Q: What is the target, and where does the antibody sit on it?

The target sequence is: MGRYELTYLLDTHTLLWALTDPKRLGPRARAVIEDRSDRLLTSAASAWELATKSRLGKLPQADALLGAYTRYLDRLGVVRLPIDDEHALLAGRLEWDHRDPFDRMLAAQAMVESLVIVTADAAFAGCRGVQTLW

The starting antibody Fv is: VH: QVELVQSGAEVKKPGESLKISCKGSGYTFTDYKIGWVRQAPGKGLEWMGIILALVDHTRYSPSFQGQVTISADKSISTAYLQWSSLKASDTAMYYCARLPPGKAGIFADYWGQGTLVTVSS VL: DIALTQPASVSGSPGQSITISCTGTSSDVGGYNDVSWYQQHPGKAPKLMIHEVSIRPSGVSNRFSGSKSGNTASLTISGLQAEDEADYYCSSRGNSKSSWVFGGGTKLTVL

In silico complex, binder last:
Amino acid sequence: MGRYELTYLLDTHTLLWALTDPKRLGPRARAVIEDRSDRLLTSAASAWELATKSRLGKLPQADALLGAYTRYLDRLGVVRLPIDDEHALLAGRLEWDHRDPFDRMLAAQAMVESLVIVTADAAFAGCRGVQTLW
Amino acid sequence: QVELVQSGAEVKKPGESLKISCKGSGYTFTDYKIGWVRQAPGKGLEWMGIILALVDHTRYSPSFQGQVTISADKSISTAYLQWSSLKASDTAMYYCARLPPGKAGIFADYWGQGTLVTVSS
Amino acid sequence: DIALTQPASVSGSPGQSITISCTGTSSDVGGYNDVSWYQQHPGKAPKLMIHEVSIRPSGVSNRFSGSKSGNTASLTISGLQAEDEADYYCSSRGNSKSSWVFGGGTKLTVL
Repeated sequence: MGRYELTYLLDTHTLLWALTDPKRLGPRARAVIEDRSDRLLTSAASAWELATKSRLGKLPQADALLGAYTRYLDRLGVVRLPIDDEHALLAGRLEWDHRDPFDRMLAAQAMVESLVIVTADAAFAGCRGVQTLW
Repeated sequence: QVELVQSGAEVKKPGESLKISCKGSGYTFTDYKIGWVRQAPGKGLEWMGIILALVDHTRYSPSFQGQVTISADKSISTAYLQWSSLKASDTAMYYCARLPPGKAGIFADYWGQGTLVTVSS
Repeated sequence: DIALTQPASVSGSPGQSITISCTGTSSDVGGYNDVSWYQQHPGKAPKLMIHEVSIRPSGVSNRFSGSKSGNTASLTISGLQAEDEADYYCSSRGNSKSSWVFGGGTKLTVL
């Protein structure tokens, strides 16, 4: 089979590191993010996670990002992926023992939209049907 | 050695139900989506919908939403296309096709042989 | 609900090159590199000839090539042969409701 043009879904920490500390990215993740010919997506679930953790005082670097969220995403060339009912219903019913609702949403969206998740989180290895890259 | 084998030709009357099948072999069935494609006599190809059997998730082309049911039985590596009440306009060749993972399911690398469905009084 | 426009027919003589166009919009053909091309002989299932605009699967002759410019994808067949006479369909994603569309098809006649 020949080469595919892949569409990538950034998990929340990948998005944050791409904007604040690219040295933390894995080598394949960094290559994908720096190659502007690939499609990069971020989920509304990541916006929700960032806002939640900022409110709880758990992610202070996110405060500056949240103040100009759209502008920073535009500079990175990342397209926003909204959540719809198909995504939400699948996320809720996935047969995966991982409880994090943000990760479950990313997995569901990746399955439905045929995306590769850019993540260092090993938990996704337990979710069959999801491809990851780091 | 990837193969998609479809059920045989059907001759039906309007109002009858029908379920046709597509069995995949030579690959891990649940790693790929299956698409259904209609071709009316003398006409072009039309996508009907897709299924990911692993999680029983379907999407339908707008023209076919509510008109057919796409389903799968992953234990026997088989996808299905089903009508509850056939119309004469359902007369067509129906193909199943395999869609590679990691894309929005936009190309089909292997195709079944087709199932001719004829609906007439 | 996006239509891909193909010419209804094209023709060529053996040995010539021909090109079949597939025109969409900036929201599908222009915005993504996911156009695929299928060859269909009478009474047979379609066969994948090109995917991702320009990639040939194993077993497809290098006489077939694909390209894209703006909102138009093209399939080029060089060294035209009699067995190339068939219907050719492009396909691309639609940009709403995850629709997936075919072009109307092009009948290639080899003179």

A: It is a PIN domain-containing protein from Actinomycetota. The site spans target Y4 to L6, an acidic patch of D84, E86 and E113, a helix running into the S114 loop, and R128 to Q131. Numbering is sequential along each chain, and antibody residues are marked heavy or light. All structures and outcomes here are computed predictions of the interface, with no experiment behind them.

Q: The first variant has light D34→Q and I55→K. How does it compare?

A: Originally, light D34 grazes target E5 and light I55 grazes target R3. The variant ranks higher and becomes the parent, the best design so far. Light Q34 rests against target E5, light K55 has no stable partner, and light Y32 leaves target R39. Removing a negative charge beside a glutamate plausibly helps, though neither substitution is tested alone.

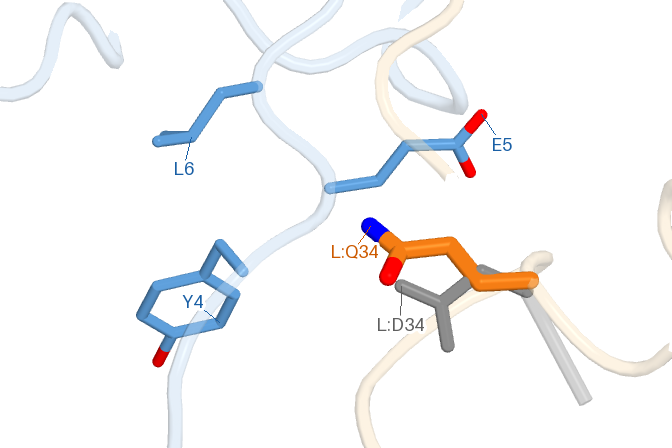
Light D34→Q, with the old side chain gray, the new one orange, and target Y4, E5 and L6 blue. Here and below, any dashes link polar atoms that lie close in one sampled model; some don't hold up in repeat predictions, and the text doesn't count them.

Q: What about heavy D31→Q with light S96→Y?

A: Heavy D31 forms a salt bridge with target R128, while light S96 has no lasting contact. Predicted affinity decreases sharply, so the parent stays. The variant cannot be placed reliably. Losing the charge pair may be responsible, as may the tyrosine's bulk.

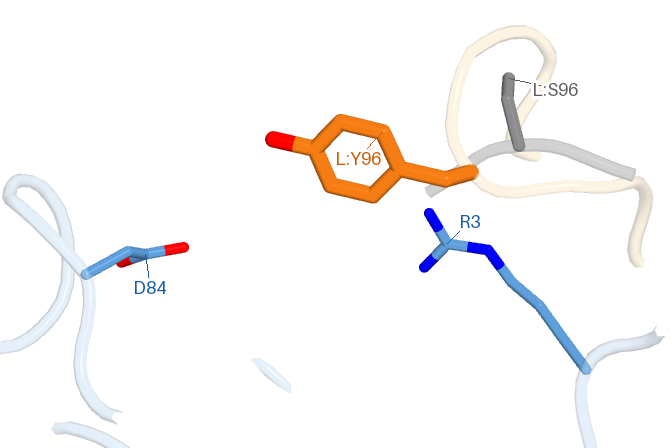
Light S96→Y, overlaid on the parent's pose, with target R3 and D84.

Q: And heavy D56→I alone?

A: In this parent, heavy D56 only brushes target R93. The substitution is expected to hurt and is dropped. No dependable pose emerges, but an acid may suit the arginine's surroundings better than a hydrophobic branch does.

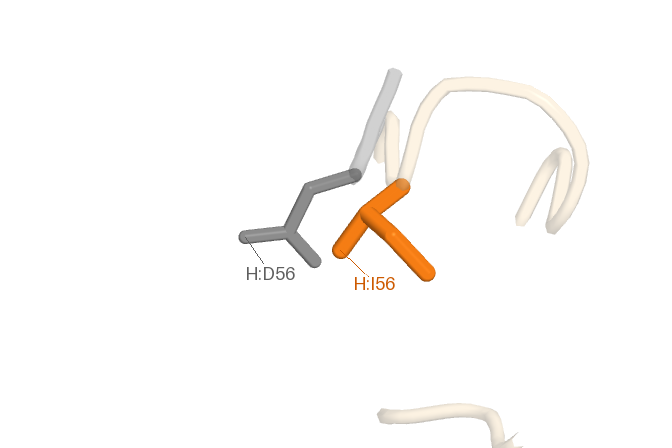
Heavy D56→I, with no target residue close enough to draw.

Q: How do light Q34→Y and K97→H fare?

A: Light Q34 lies against target E5, and light K97 pairs with target D84. This variant ranks lower and is set aside. The pose shifts, and light Y34 keeps the E5 contact while light H97 finds no partner. Histidine is mostly neutral, so the lost salt bridge is the likelier cost.

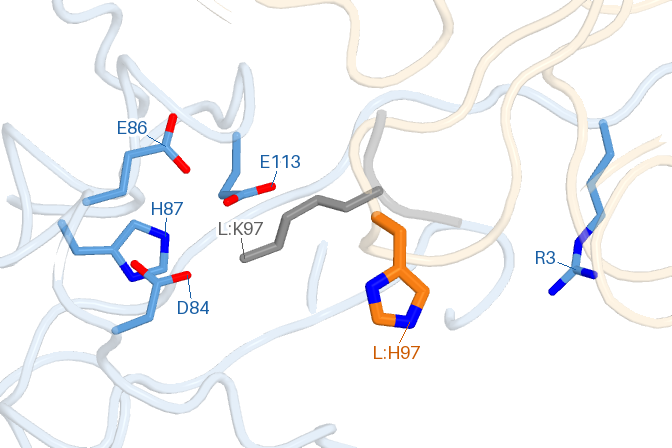
Light K97→H with target D84, E86, H87 and E113.

Q: What happens with heavy G102→H and light Q34→F?

A: Heavy G102 skims target S114, L115, V116 and Q131, and light Q34 still meets target E5. Predicted affinity increases, making this the new parent. Heavy H102 settles against target V130 and Q131, while light F34 only grazes target E5 and L6. The histidine probably fills space that glycine leaves empty, although the phenylalanine may contribute.

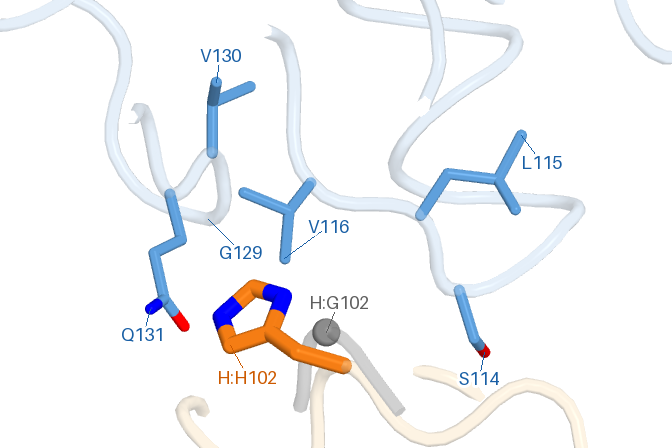
Heavy G102→H with target S114 to V116 and G129 to Q131.

Q: And heavy L52→W with heavy L54→Q?

A: Heavy L52 lightly touches target M111, and heavy L54 leans on target R128. The pair ranks far lower and is discarded. Heavy W52 contacts target M111 and G129, and heavy Q54 adds a hydrogen bond to target R128. However, heavy T30, K33 and V55 lose their respective contacts with target R128, V112 and L90. The large indole may displace its neighbours.

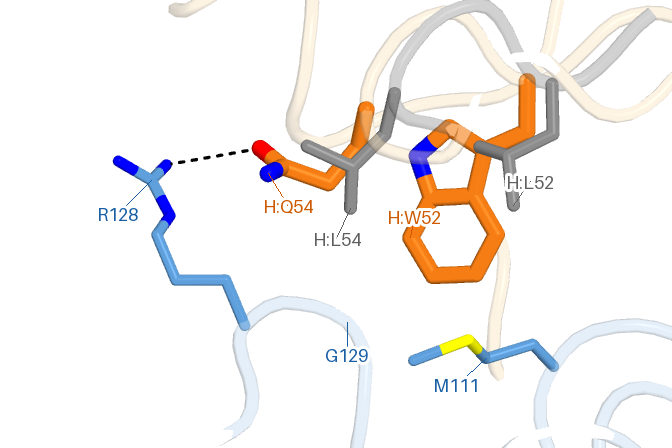
Heavy L52→W and L54→Q with target M111, R128 and G129.

Q: What do heavy H102→L and light G31→R do?

A: Heavy H102 sits against target V130 and Q131, and light G31 just reaches target Y4. Together the substitutions are expected to hurt greatly, and neither is kept. Heavy L102 retains only target Q131, and light R31 engages nothing consistently. A flat ring may fit here better than leucine, though replacing the glycine could also strain its loop.

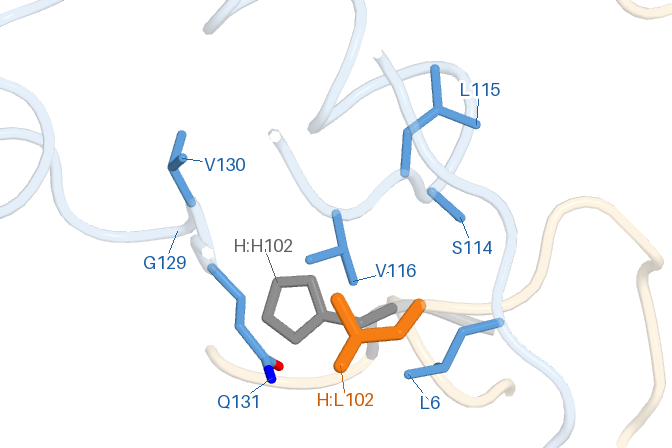
Heavy H102→L with target residues including V116, V130 and Q131.

Q: How about light Y32→T and F34→M?

A: Light Y32 rests on target L6, and light F34 brushes target E5 and L6. Predicted affinity decreases, leaving the parent in place. Neither new residue holds a contact, suggesting that one or both rings supply useful reach.

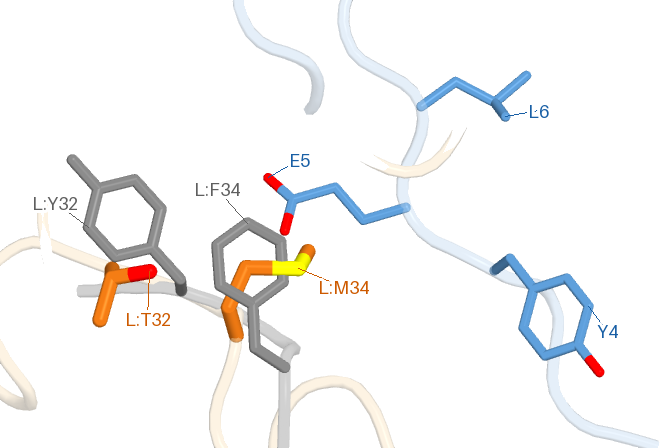
Light Y32→T and F34→M with target Y4, E5 and L6.

Q: What does heavy L99→H do alone?

A: Heavy L99 has no regular target partner. The variant ranks higher and takes over as parent. Heavy H99 lies against target S114 and hydrogen-bonds to it, which leucine's side chain cannot do. The pose also shifts: heavy R59 gains a salt bridge to target D84 and packing against E86, and light K55 reaches target E5. The benefit probably combines the new bond with this reseating.

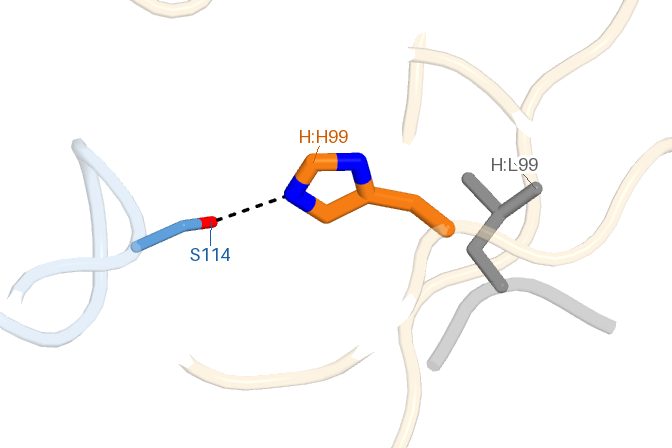
Heavy L99→H with target S114.

Q: And light Y32→R with light P57→V?

A: Light Y32 now grazes target V79, and light P57 makes no persistent contact. Predicted affinity is essentially unchanged, so the parent stands. Light R32 sits near the like-charged target R39. Heavy H102 trades packing on target V130 for a hydrogen bond to Q131, and heavy A104 loses its backbone bond to target S114. These contacts do not readily explain the tie.

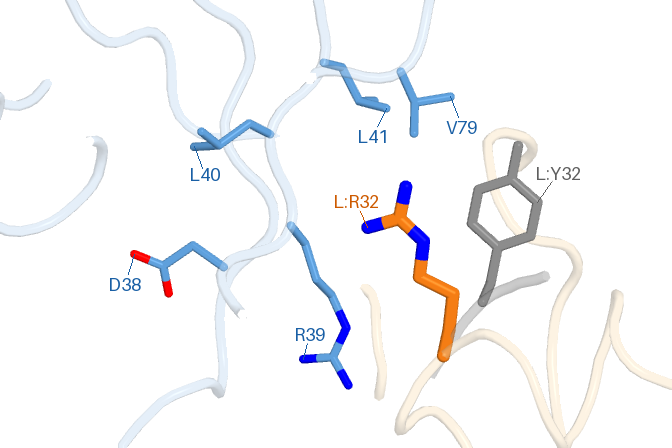
Light Y32→R with target D38 to L41 and V79.

Q: What comes of heavy T58→Y and light N33→E?

A: Heavy T58 skims target E86, and light N33 has no firm contact in this parent. The variant ranks much lower and is not retained. Light E33 forms a salt bridge with target R39, but heavy Y58 finds no partner. Heavy R59 loses its bridges to target D84 and E113, and heavy H102 again swaps target V130 for a bond to Q131. Disturbing heavy R59 may cost more than the new charge pair returns.

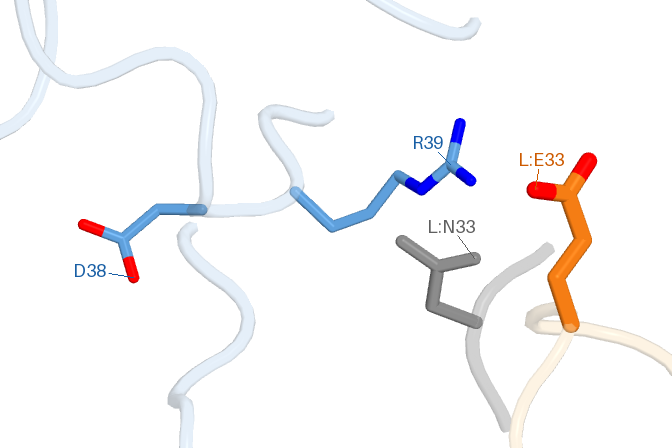
Light N33→E with target D38 and R39.

Q: How do heavy K33→H and K103→S compare?

A: Heavy K33 hydrogen-bonds to target S114 and the backbone of M111 and V112. Heavy K103 lies along target Y4 and L6 and shares a backbone bond with S114. The substitutions are expected to hurt and are left behind. Heavy H33 merely brushes target M111 and S114, while heavy S103 keeps target Y4 and bonds to the E5 backbone. Other contacts form with target Y4 and E86, but heavy R59 loses target D84. Histidine probably cannot cap the helix end as a long, charged lysine can.

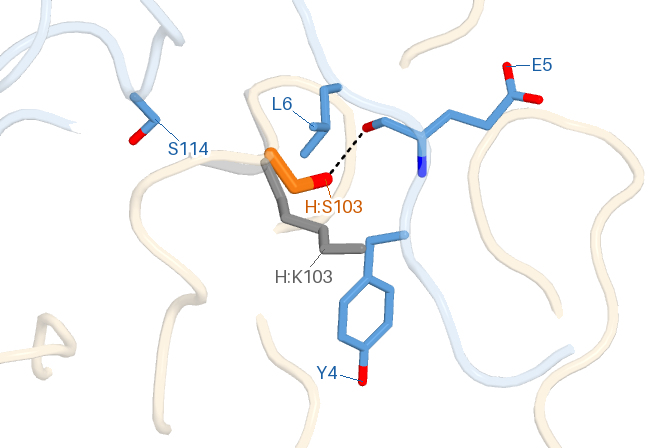
Heavy K103→S with target Y4, E5, L6 and S114.

Q: What about heavy D31→K and light S96→D?

A: Heavy D31 pairs with target R128, and light S96 now lightly touches target L81 and E113. There is a large decrease in predicted affinity, and the parent remains. With no trustworthy pose, repulsion is only a guess: the lysine could face target R128, and the aspartate target E113.

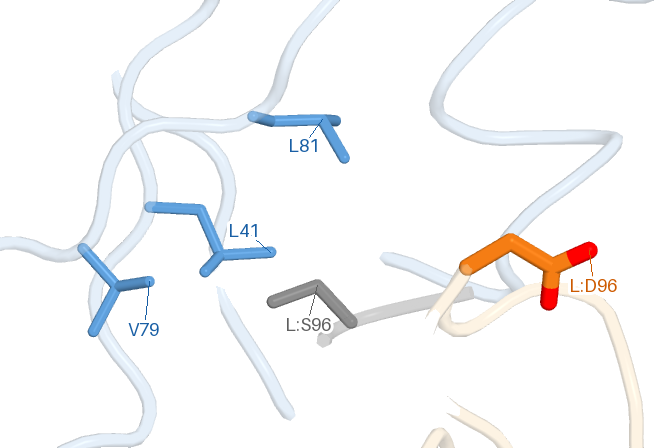
Light S96→D, overlaid on the parent's pose, with target L41, V79 and L81.

Q: And heavy D56→E with light P57→Q?

A: Heavy D56 bonds through its backbone to target R93, while light P57 remains unengaged. The variant ranks about level with the parent, which is kept. Heavy E56 only grazes target R93, and light Q57 gains no partner. Heavy R59 loses its target D84 bridge and E86 packing, and heavy A104 its bond to target S114. Keeping the charge may be why glutamate is tolerated where isoleucine is not, but the apparent harmlessness of these losses is unexplained.

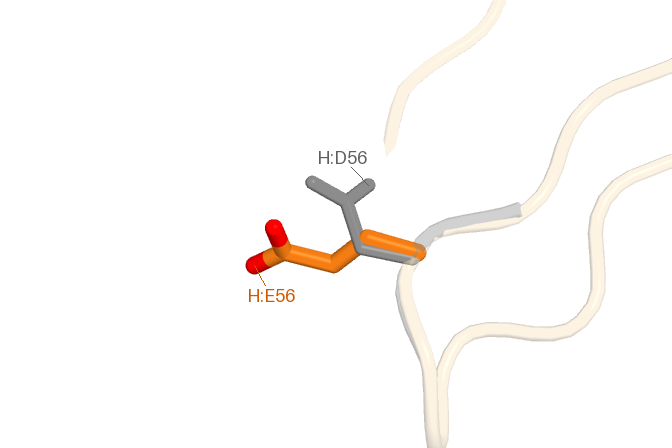
Heavy D56→E, with no target residue near enough to show.

Q: What is the effect of heavy H102→L with light K97→L?

A: Heavy H102 covers target V116, V130 and Q131, and light K97 bridges to target D84. Predicted affinity decreases steeply, so both substitutions are dropped. Heavy L102 loses target V130, and light L97 exchanges the salt bridge for contact with target L81. Bonds from heavy A104 and light R93 to the target backbone also vanish. Both positions likely matter, since each also changes in another lower-ranking variant.

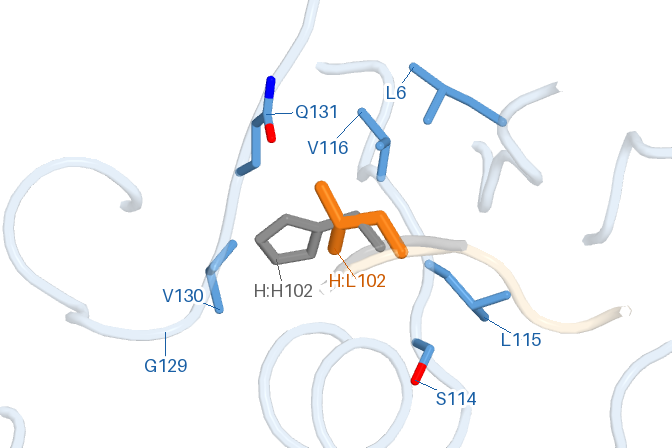
Heavy H102→L with target L6, S114 to V116 and G129 to Q131.

Q: How does heavy I106→W fare?

A: Heavy I106 presses against target Y4. The substitution is expected to hurt badly and is rejected. Heavy W106 holds no contact, and the pose shifts. Heavy H99 loses its bond to target S114, and heavy R59 its target D84 bridge and E86 packing. Tryptophan seems too large for this spot.

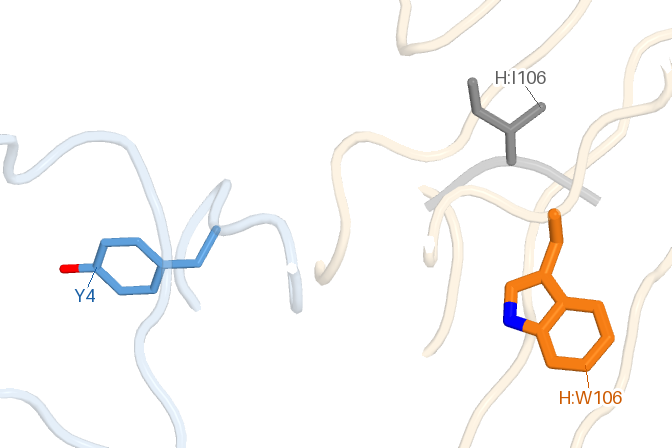
Heavy I106→W with target Y4.

Q: And heavy H99→L with light H51→I?

A: Heavy H99 bonds to target S114, and light H51, a framework residue, rests on target Y4. The variant ranks lower, so the parent holds. Neither replacement keeps a contact. Heavy R59 again loses its target D84 bridge and E86 packing, and heavy A104 its bond to target S114. This fits a reversal of the earlier gain from heavy H99, though light I51 may add to the cost.

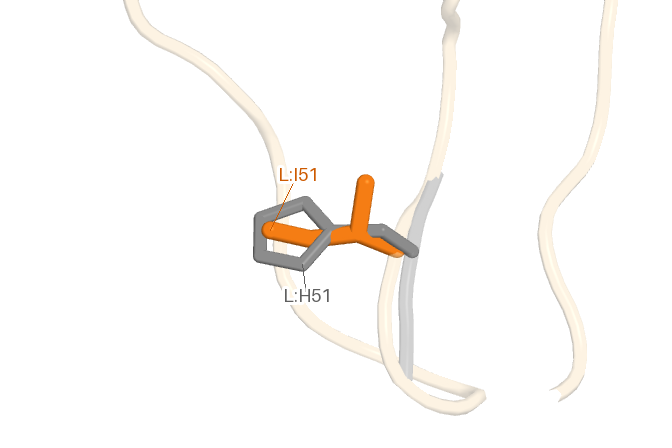
Light H51→I, with the parent overlaid on the variant's pose and no target residue close enough to draw.

Q: Which design ranks highest overall?

A: The one carrying heavy L99→H and G102→H with light D34→F and I55→K. It ranks far higher than the start, and its interface is predicted with confidence.

Its sequence is: VH: QVELVQSGAEVKKPGESLKISCKGSGYTFTDYKIGWVRQAPGKGLEWMGIILALVDHTRYSPSFQGQVTISADKSISTAYLQWSSLKASDTAMYYCARHPPHKAGIFADYWGQGTLVTVSS VL: DIALTQPASVSGSPGQSITISCTGTSSDVGGYNFVSWYQQHPGKAPKLMIHEVSKRPSGVSNRFSGSKSGNTASLTISGLQAEDEADYYCSSRGNSKSSWVFGGGTKLTVL

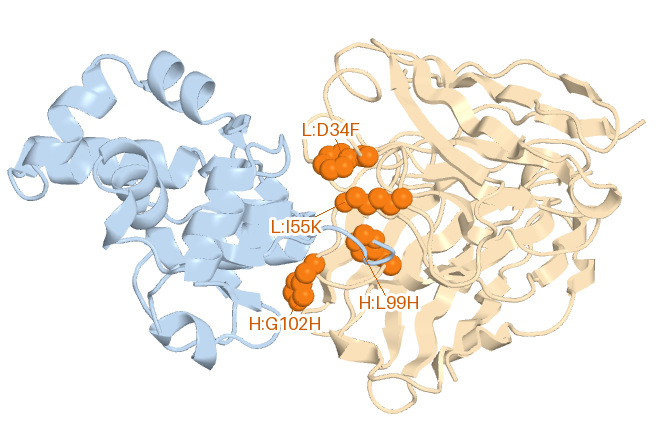
The final complex, with the target pale blue, the antibody pale orange and side chains that differ from the start as orange spheres.

Q: What does this target want from a binder?

A: The predictions favor matched charges: an acid at heavy 31 for target R128, and bases at heavy 59, light 93 and light 97 for the acidic patch. Around target S114 they favor hydrogen bonding from heavy K33, heavy H99 and the backbone of heavy 103 and 104. For packing, they prefer histidine at heavy 102 against target V116, V130 and Q131, and moderately sized hydrophobic residues at heavy 54, 55 and 106.

They disfavor tryptophan at heavy 106 and probably heavy 52, isoleucine at heavy 56, and removing the charges at heavy 31, heavy 33 or light 97. Most of these preferences rest on paired substitutions, so the clearest are those tested alone, at heavy 56, 99 and 106.